Designing a minibinder against the Thermanaerovibrio peptidase M22 glycoprotease

The starting design is a 64-residue minibinder that lays two helices across a mostly helical face of its target, the peptidase M22 glycoprotease from Thermanaerovibrio. Every structure and outcome here is computed, and none comes from an experiment.

Target sequence: MTRLLLLDTSCGLTSAGVVDAGGILGEVRLDLGRRQSSLLPNVVEDLLRLLDVSLQSLEGIGVVVGPGVYTGLRVGVCYAAGLAEALGVEVYPVSTLDAMAFEPPLWDGPTCAFVRAKRGFLYAAIYDDPSSGPCWGPYMVEAGDLMGRLAGSGVRLVRGPRCEELRLEGTPFRFEELRSPSIRGMIRSVEAGLSSLESPVDVRVMYLREPDFGPPSCHG

Starting design: MTEEERRRRIEEIMDERLDEFAAALDAVEDGADEFSEAEYERIADDILAYYIRVLAERFRALRR

Predicted structure:
């Protein structure tokens, strides 16, 4: 693996990590609140300094592009794209849910990963094998509708923030709390080929709109 | 320009422009009552694309 800086600002936290063929050289995960945009450059500078890694040694930048908290996503994408341009390198745009589906430890069986959207809604996807990408989604869906779908689906692991709040009685789900994608999950998503290098000026935030209950056909 | 000076210039540009970007988003959010949610997000993405392009122009000039 080439030397990468990996960034996630998708879910209210700020994560940064430096990785290469030897694995994760170092990482931080911080709750910066309203100071995320003003402190993100400092976080990266300090991480690189502590690791004795020069900016010029970076061979690419990965950034989570969504779905998630769009204000944070825009900050992270702006920073990642600008820095990649400054260094003359390209960007791995990483899906939030792909990276969460790859969260260790490995689960033997289908997985649902989600993050929270507006009140009562989730951004969710289902994976039979994370290395193949989602078999369902990603979609914005009501939490109850998601859990009803999962009850009939063979999914046994549900991952996301405050996931125990979604529990339905009599269903065999294992719940695993996961607030945001990890650097390890991002690495695995990139290694699986779910993210391809892009020019910095082409990187976009991934927006999910319209739940599965989208507008009726125009015949109504 | 030494490698350390170049690093410092990159860091200064990134810090300043990300702050400007965040301020631009805050200004749009302060006026958001005039926009649907989809319109606000489209405007915010246009601002994002603009700032990525500004950064690209600045750093191409610096590399030369």
């Amino acid at each position: 693996m080439t030397r990468l800086l990996l960034l996630d600002t998708s879910c209210g936290l700020t994560s940064a990590g430096v990785v290469d063929a030897g694995g994760i050289l170092g990482e931080v995960r911080l709750d910066l609140g309203r100071r995320q945009s003003s402190l993100l450059p400092n976080v990266v500078e300090d991480l690189l300094r502590l690791l004795d890694v020069s900016l010029q040694s970076l061979e690419g930048i990965g950034v989570v592009v969504g779905p998630g908290v769009y204000t944070g996503l825009r900050v992270g994408v702006c920073y990642a794209a600008g820095l990649a341009e400054a260094l003359g390198v390209e960007v791995y745009p990483v899906s939030t849910l792909d990276a969460m589906a790859f969260e260790p430890p490995l689960w033997d069986g289908p997985t649902c990963a989600f993050v929270r959207a507006k009140r009562g809604f989730l951004y969710a996807a289902i994976y039979d094998d994370p290395s193949s990408g989602p078999c369902w989604g990603p979609y914005m869906v009501e939490a109850g509708d998601l859990m009803g779908r999962l009850a009939g689906s063979g999914v046994r692991l549900v991952r996301g923030p405050r996931c125990e709040e979604l529990r339905l009685e009599g269903t065999p789900f294992r719940f695993e709390e996961l607030r945001s994608p990890s650097i390890r999950g991002m690495i695995r998503s990139v290694e699986a080929g779910l993210s391809s290098l892009e020019s910095p000026v082409d990187v976009r935030v991934m927006y999910l709109r319209e739940p599965d209950f989208g507008p009726p056909s125009c015949h109504g | 320009m030494t490698e350390e000076e170049r690093r410092r210039r990159i860091e200064e540009i990134m810090d300043e422009r990300l702050d400007e970007f965040a301020a631009a988003l805050d200004a749009v959010e302060d006026g958001a009552d005039e926009f649907s949610e989809a319109e606000y997000e489209r405007i915010a993405d246009d601002i994002l694309a603009y700032y990525i392009r500004v950064l690209a122009e600045r750093f191409r000039a610096l590399r030369r």

Target residues are always marked as such, and all others belong to the binder. M14, L18 and F21 in helix 1 and L48, I52, L55 and F59 in helix 2 cover a largely nonpolar stretch running from target R74 to A86. Charged residues line the rim, where R7 sits near target R49, E11 near target E45, and R60 and R63 pair with target E85. Each design is made from the baseline, the best design so far, and compared with it.

The first design combines R7Y, L18D and L48F. R7 faces target R49, L18 nestles among target P41, V75 and Y79, and L48 rests on target V77 and C78. It ranks far lower, with no reliable placement on the target. Burying a charge at position 18 is a plausible cause, though the three substitutions cannot be separated.

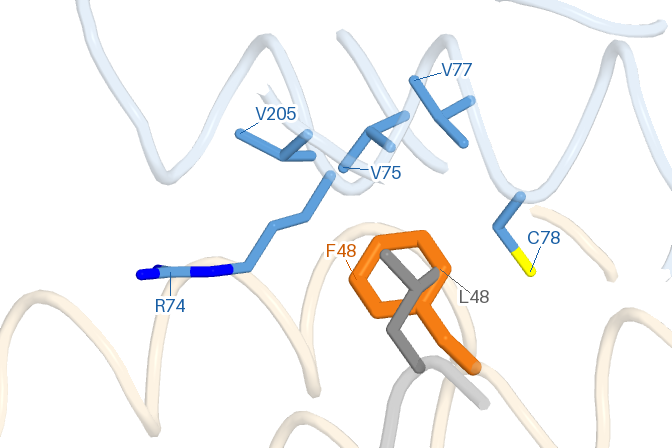
L48F, overlaid on the baseline pose near target V77 and C78, with the old side chain gray, the new one orange and target residues blue. In every panel, a dashed line is a polar contact in that particular model; the description keeps to bonds found in a majority of the models.

Next come Y40I, L55Q and R60K, all in helix 2. Y40 grazes target R74, L55 covers target G82, and R60 pairs with target E85. The predicted effect is strongly negative, and the binding mode is uncertain. Glycine leaves a hollow in a helix surface, which leucine may fill better than polar glutamine.

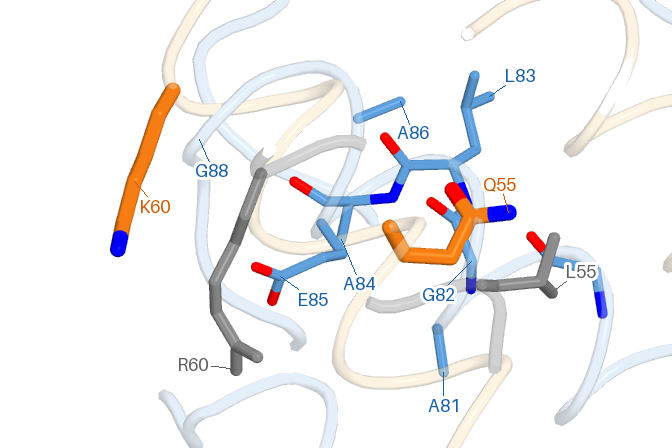
L55Q and R60K, overlaid on the baseline pose near target G82 and E85.

F21A, A44L and F59L alter both ends of the nonpolar stretch. F21 lies against target R74 and C78, A44 against target R74, and F59 against target A86. This design ranks far lower and finds no convincing pose. Removing two aromatic rings may cost too much packing.

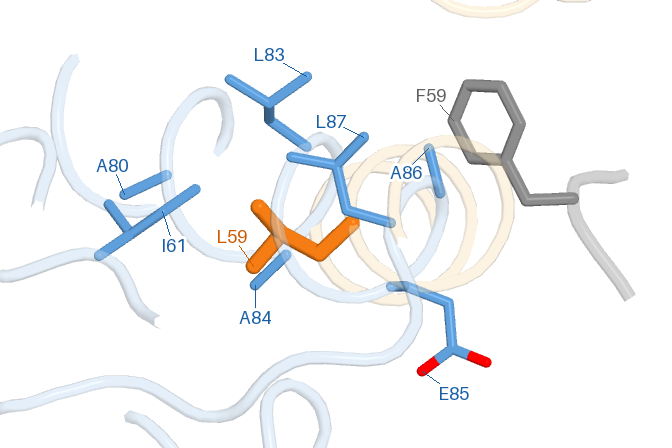
F59L, overlaid on the baseline pose near target E85 and A86.

L18F changes the leucine enclosed by target P41, V75 and Y79, while L55M, A56K and F59N change residues resting on target G82, E85 and A86, respectively. The result ranks far lower, without a trustworthy complex. Crowding at 18 and lost nonpolar surface at 59 are both possible causes.

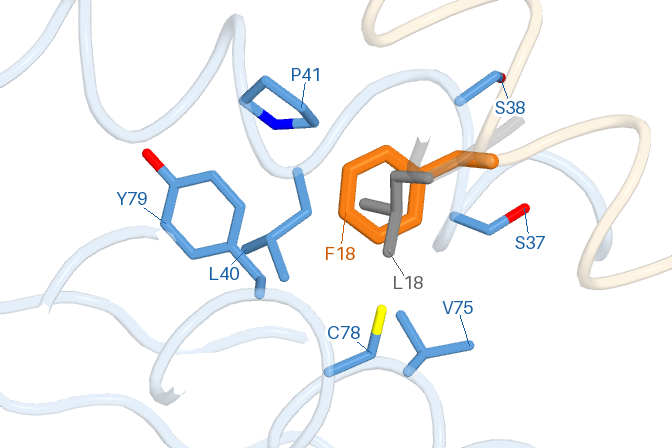
L18F among target P41, V75, C78 and Y79.

F21I alone replaces the ring lying on target R74 and C78. Its predicted effect is strongly negative, leaving no dependable contacts to inspect. Isoleucine is also hydrophobic, but it branches close to the backbone, a shape that may fit this helical site poorly.

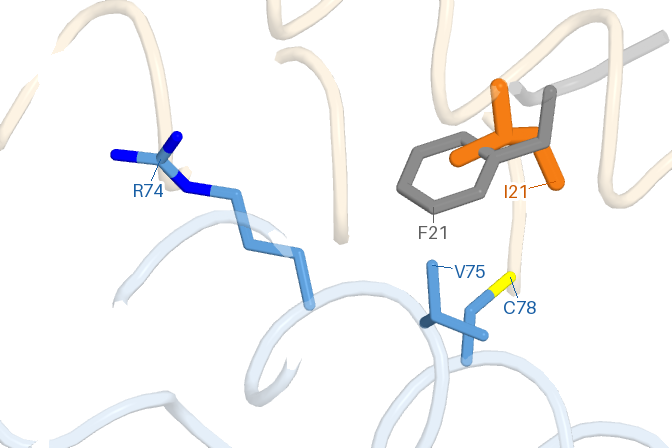
F21I beside target R74, V75 and C78.

R7E reverses the charge near target R49, and D19E lengthens a residue that skims target S37 and S38. The design ranks far higher, and both substitutions enter the baseline. E7 lies against target L55 and Q56 and hydrogen-bonds to the backbone of target L55, whereas E19 has no lasting contact. Trading repulsion for a hydrogen bond is a likely explanation, although R7E is not tested alone.

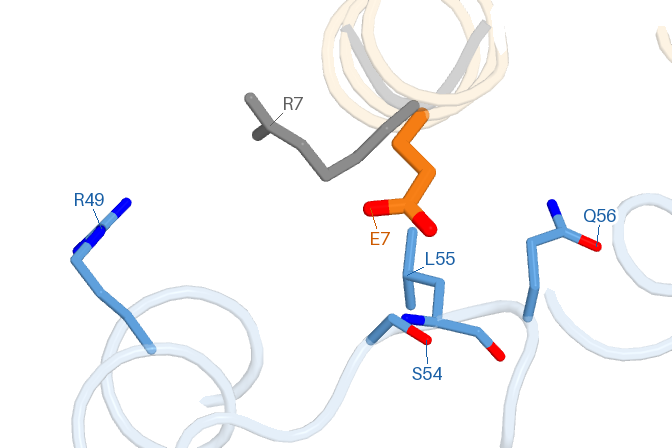
R7E near target R49, L55 and Q56.

E7I replaces that hydrogen-bonding glutamate, and E37T shortens a residue just within reach of target K118. Together they rank far lower. I7 still touches target L55 but cannot hydrogen-bond through its side chain, and T37 has no steady partner. The lost bond may well matter.

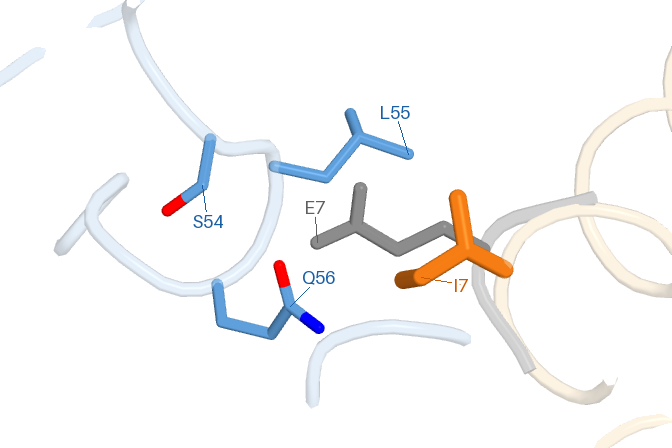
E7I beside target S54, L55 and Q56.

F59M puts a flexible chain in place of the ring over target G82, E85 and A86. The predicted effect is about neutral, so F59 stays. Methionine retains the contacts with target E85 and A86, suggesting that a ring is not essential here.

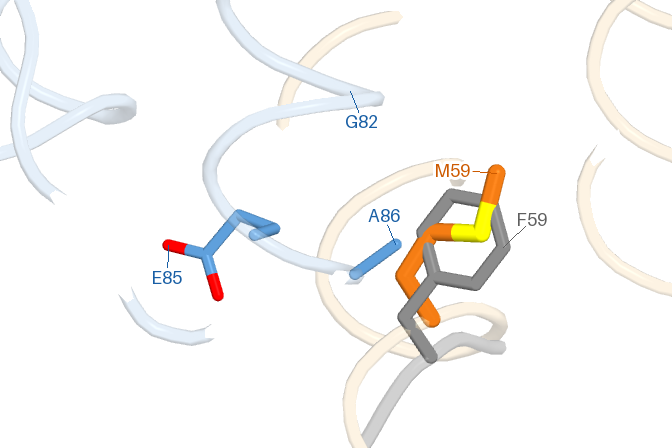
F59M over target G82, E85 and A86.

Another design combines L18I and F21A, which both border target C78, with Y40F and E41L. Y40 brushes target T71 and R74, and E41 leans on target Y207. It ranks far lower, and its position on the target is unresolved. Disturbed central packing at 18 and 21 could account for this.

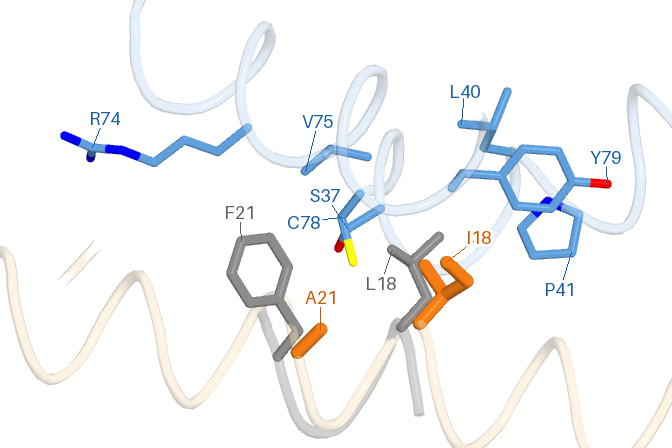
L18I and F21A near target P41, R74, C78 and Y79.

E11Y replaces the glutamate pressed against the like-charged target E45. The predicted effect is positive, and Y11 is carried forward. The ring contacts target E45 and L55, and I10 also reaches target L55, although R60 loses its salt bridge. Relief of repulsion and added packing probably both contribute.

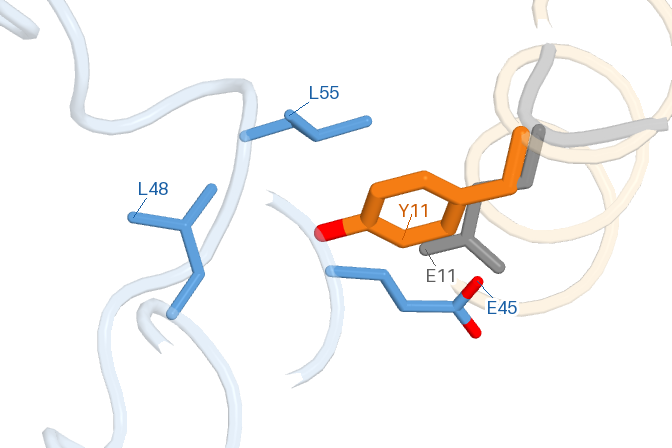
E11Y beside target E45, L48 and L55.

A44W greatly enlarges the small residue facing target R74. This design ranks far lower. Tryptophan gains no new partner, while D45 stops packing against target Y207 and L48 leaves target V77. Despite some new contacts at the rim, the bulky ring seems to unsettle helix 2.

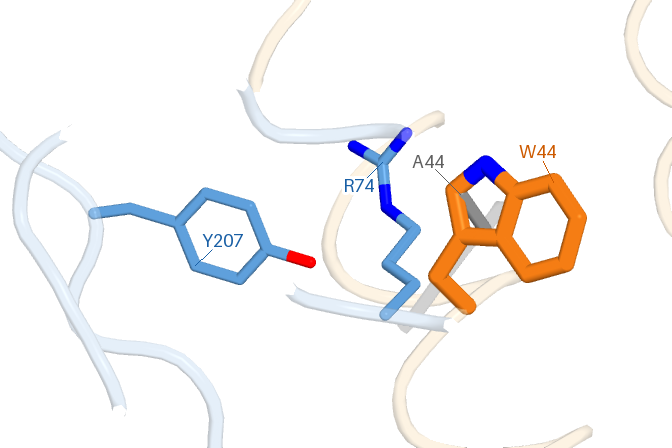
A44W near target R74 and Y207.

I10Y enlarges a residue between target L55 and A86, and R63A removes a side chain that hydrogen-bonds to the backbone of target E85. A large negative effect is predicted. Y10 touches target L55 and L87 instead, A63 loses contact, and F59 slips off target E85. Either substitution could loosen this end of the interface, and salt bridges regained by E41 and R60 do not compensate.

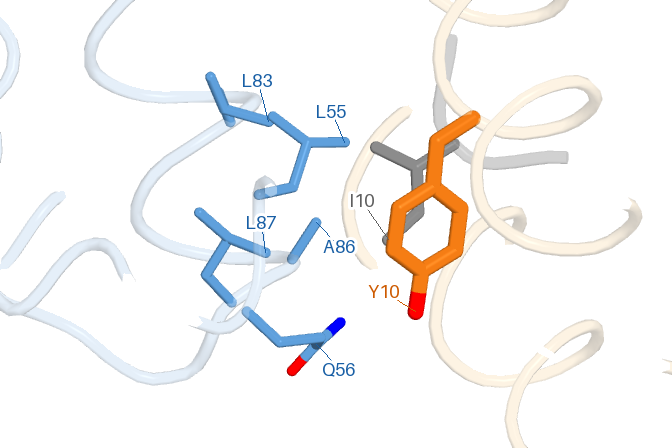
I10Y among target L55, A86 and L87.

D15E, E41Q and R64Q follow. D15 lies at the fringe near target P41, E41 rests on target Y207, and the terminal R64 has no regular partner. The design ranks higher and becomes the baseline. E15 settles against target P41, Q64 remains free, and Q41 adds contact with target Y70 and a hydrogen bond to target R74. A neutral amide may suit the space between the target tyrosines, but its contribution is not isolated.

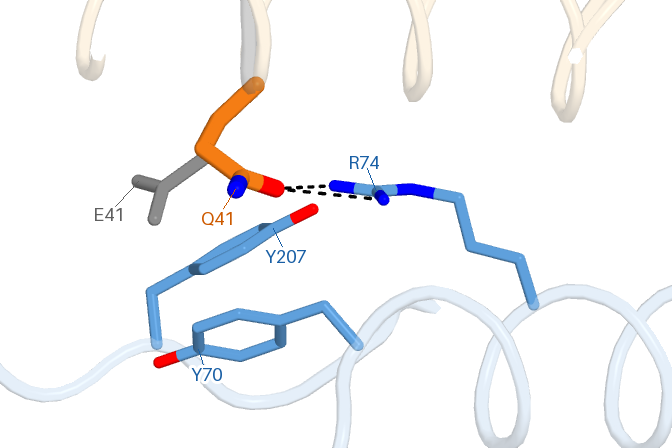
E41Q among target Y70, R74 and Y207.

E3Q, Y11H, I52H and R63Q span both helices. E3 touches target Q56, Y11 target E45 and L55, I52 target A81 and V201, and R63 the backbone of target E85. The predicted effect is negative. The first three positions keep their partners and H52 adds target P200, but Q63 disengages, and Q41 and D45 lose their polar links to target R74. Those losses, or a polar ring in a nonpolar site at 52, may be responsible.

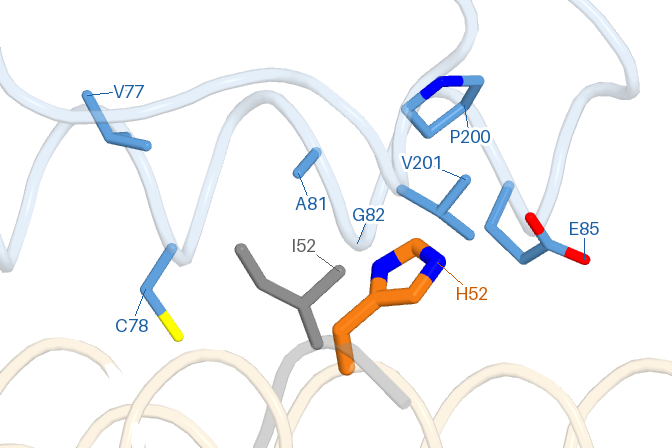
I52H near target A81, P200 and V201.

E7Y and R63E replace the side chains that hydrogen-bond to the target backbone at L55 and E85. The pair ranks far lower. Y7 forms new hydrogen bonds with target Q56, but E3 and I10 lose nearby packing, and E63 has no stable contact. The ring may displace its neighbours, and target E85 may repel the new glutamate.

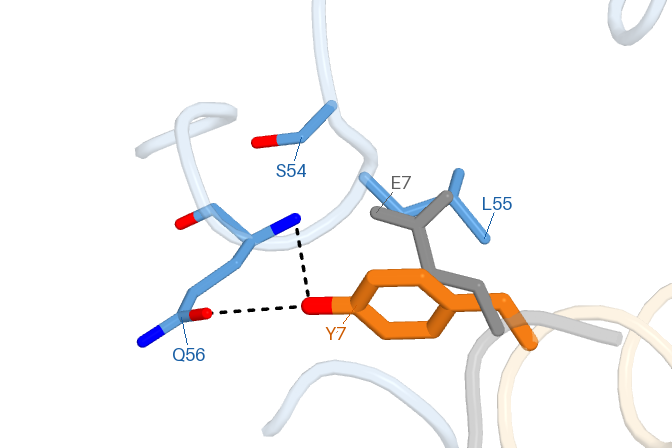
E7Y beside target S54, L55 and Q56.

M14L, F21L, A22G and A44L rework the centre. M14 covers target Y79, G82 and L83, F21 meets target R74 and C78, A22 skims target S37, and A44 faces target R74. The predicted effect is positive, and all four are kept. L14 preserves its partners, L21 touches only target C78, and L44 spans target Y70, T71 and R74. The backbones of G22 and L18 hydrogen-bond to target S37 and D26 pairs with target R34, though L18 gives up some packing. Glycine may let helix 1 approach more closely while L44 fills space beside the smaller L21. A44L also appears in a far lower-ranking design with F21A and F59L, so a combined result is no verdict on any one member.

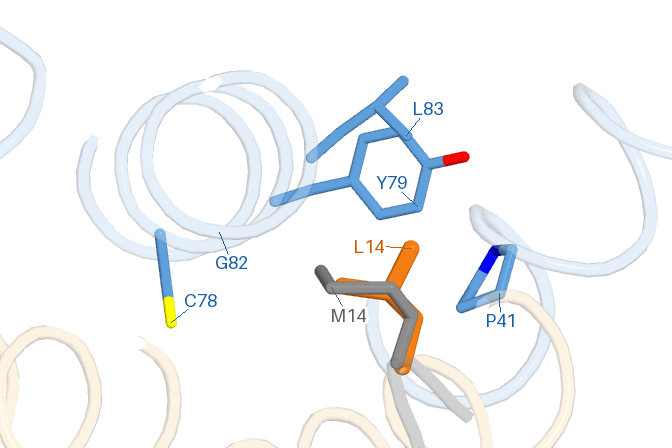
M14L against target Y79, G82 and L83.

E15K reverses a charge lightly touching target P41 and N42, and A32R changes a residue with no steady contact. The ranking is essentially unchanged, and neither is kept. K15 rests on target P41, hydrogen-bonds to target N42 and forms a salt bridge with target E45. R32 stays free, and E37 loses packing with target Y70. The contacts alone do not explain the lack of gain.

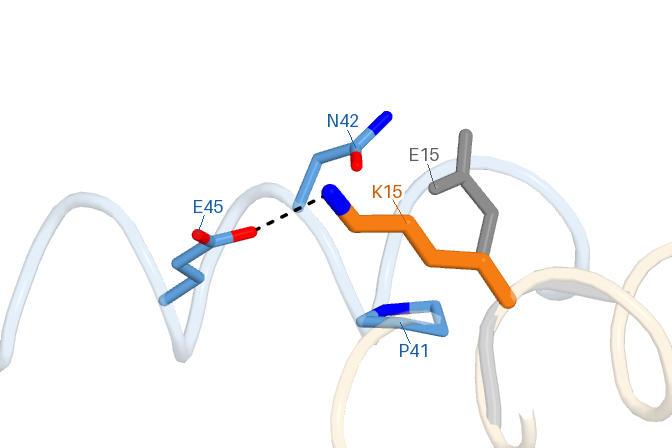
E15K near target P41, N42 and E45.

The best design overall carries R7E, E11Y, M14L, D15E, D19E, F21L, A22G, E41Q, A44L and R64Q. It ranks far higher than the start, and its interface is predicted with confidence.

Final design: MTEEERERRIYEILEERLEELGAALDAVEDGADEFSEAEYQRILDDILAYYIRVLAERFRALRQ

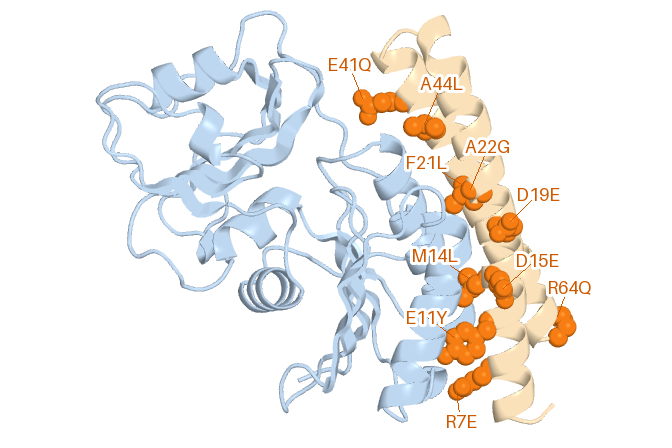
The final complex, with the target pale blue, the binder pale orange and the side chains that differ from the start as orange spheres.

The predictions favor a nonpolar centre of moderately sized side chains: leucines at 14, 18, 21, 44, 48 and 55, isoleucines at 10 and 52, and phenylalanine or methionine at 59. Around it, they favor a glutamate at 7 and an arginine at 63 that reach the target backbone, and a tyrosine at 11 beside target E45. Glutamine at 41 and glycine at 22 are favored as parts of combinations. The clearest things to avoid are isoleucine at 21, tryptophan at 44 and like charges facing target E45 or R49. Designs that replace L18, L55 or R63 also consistently rank lower, though always with other substitutions present.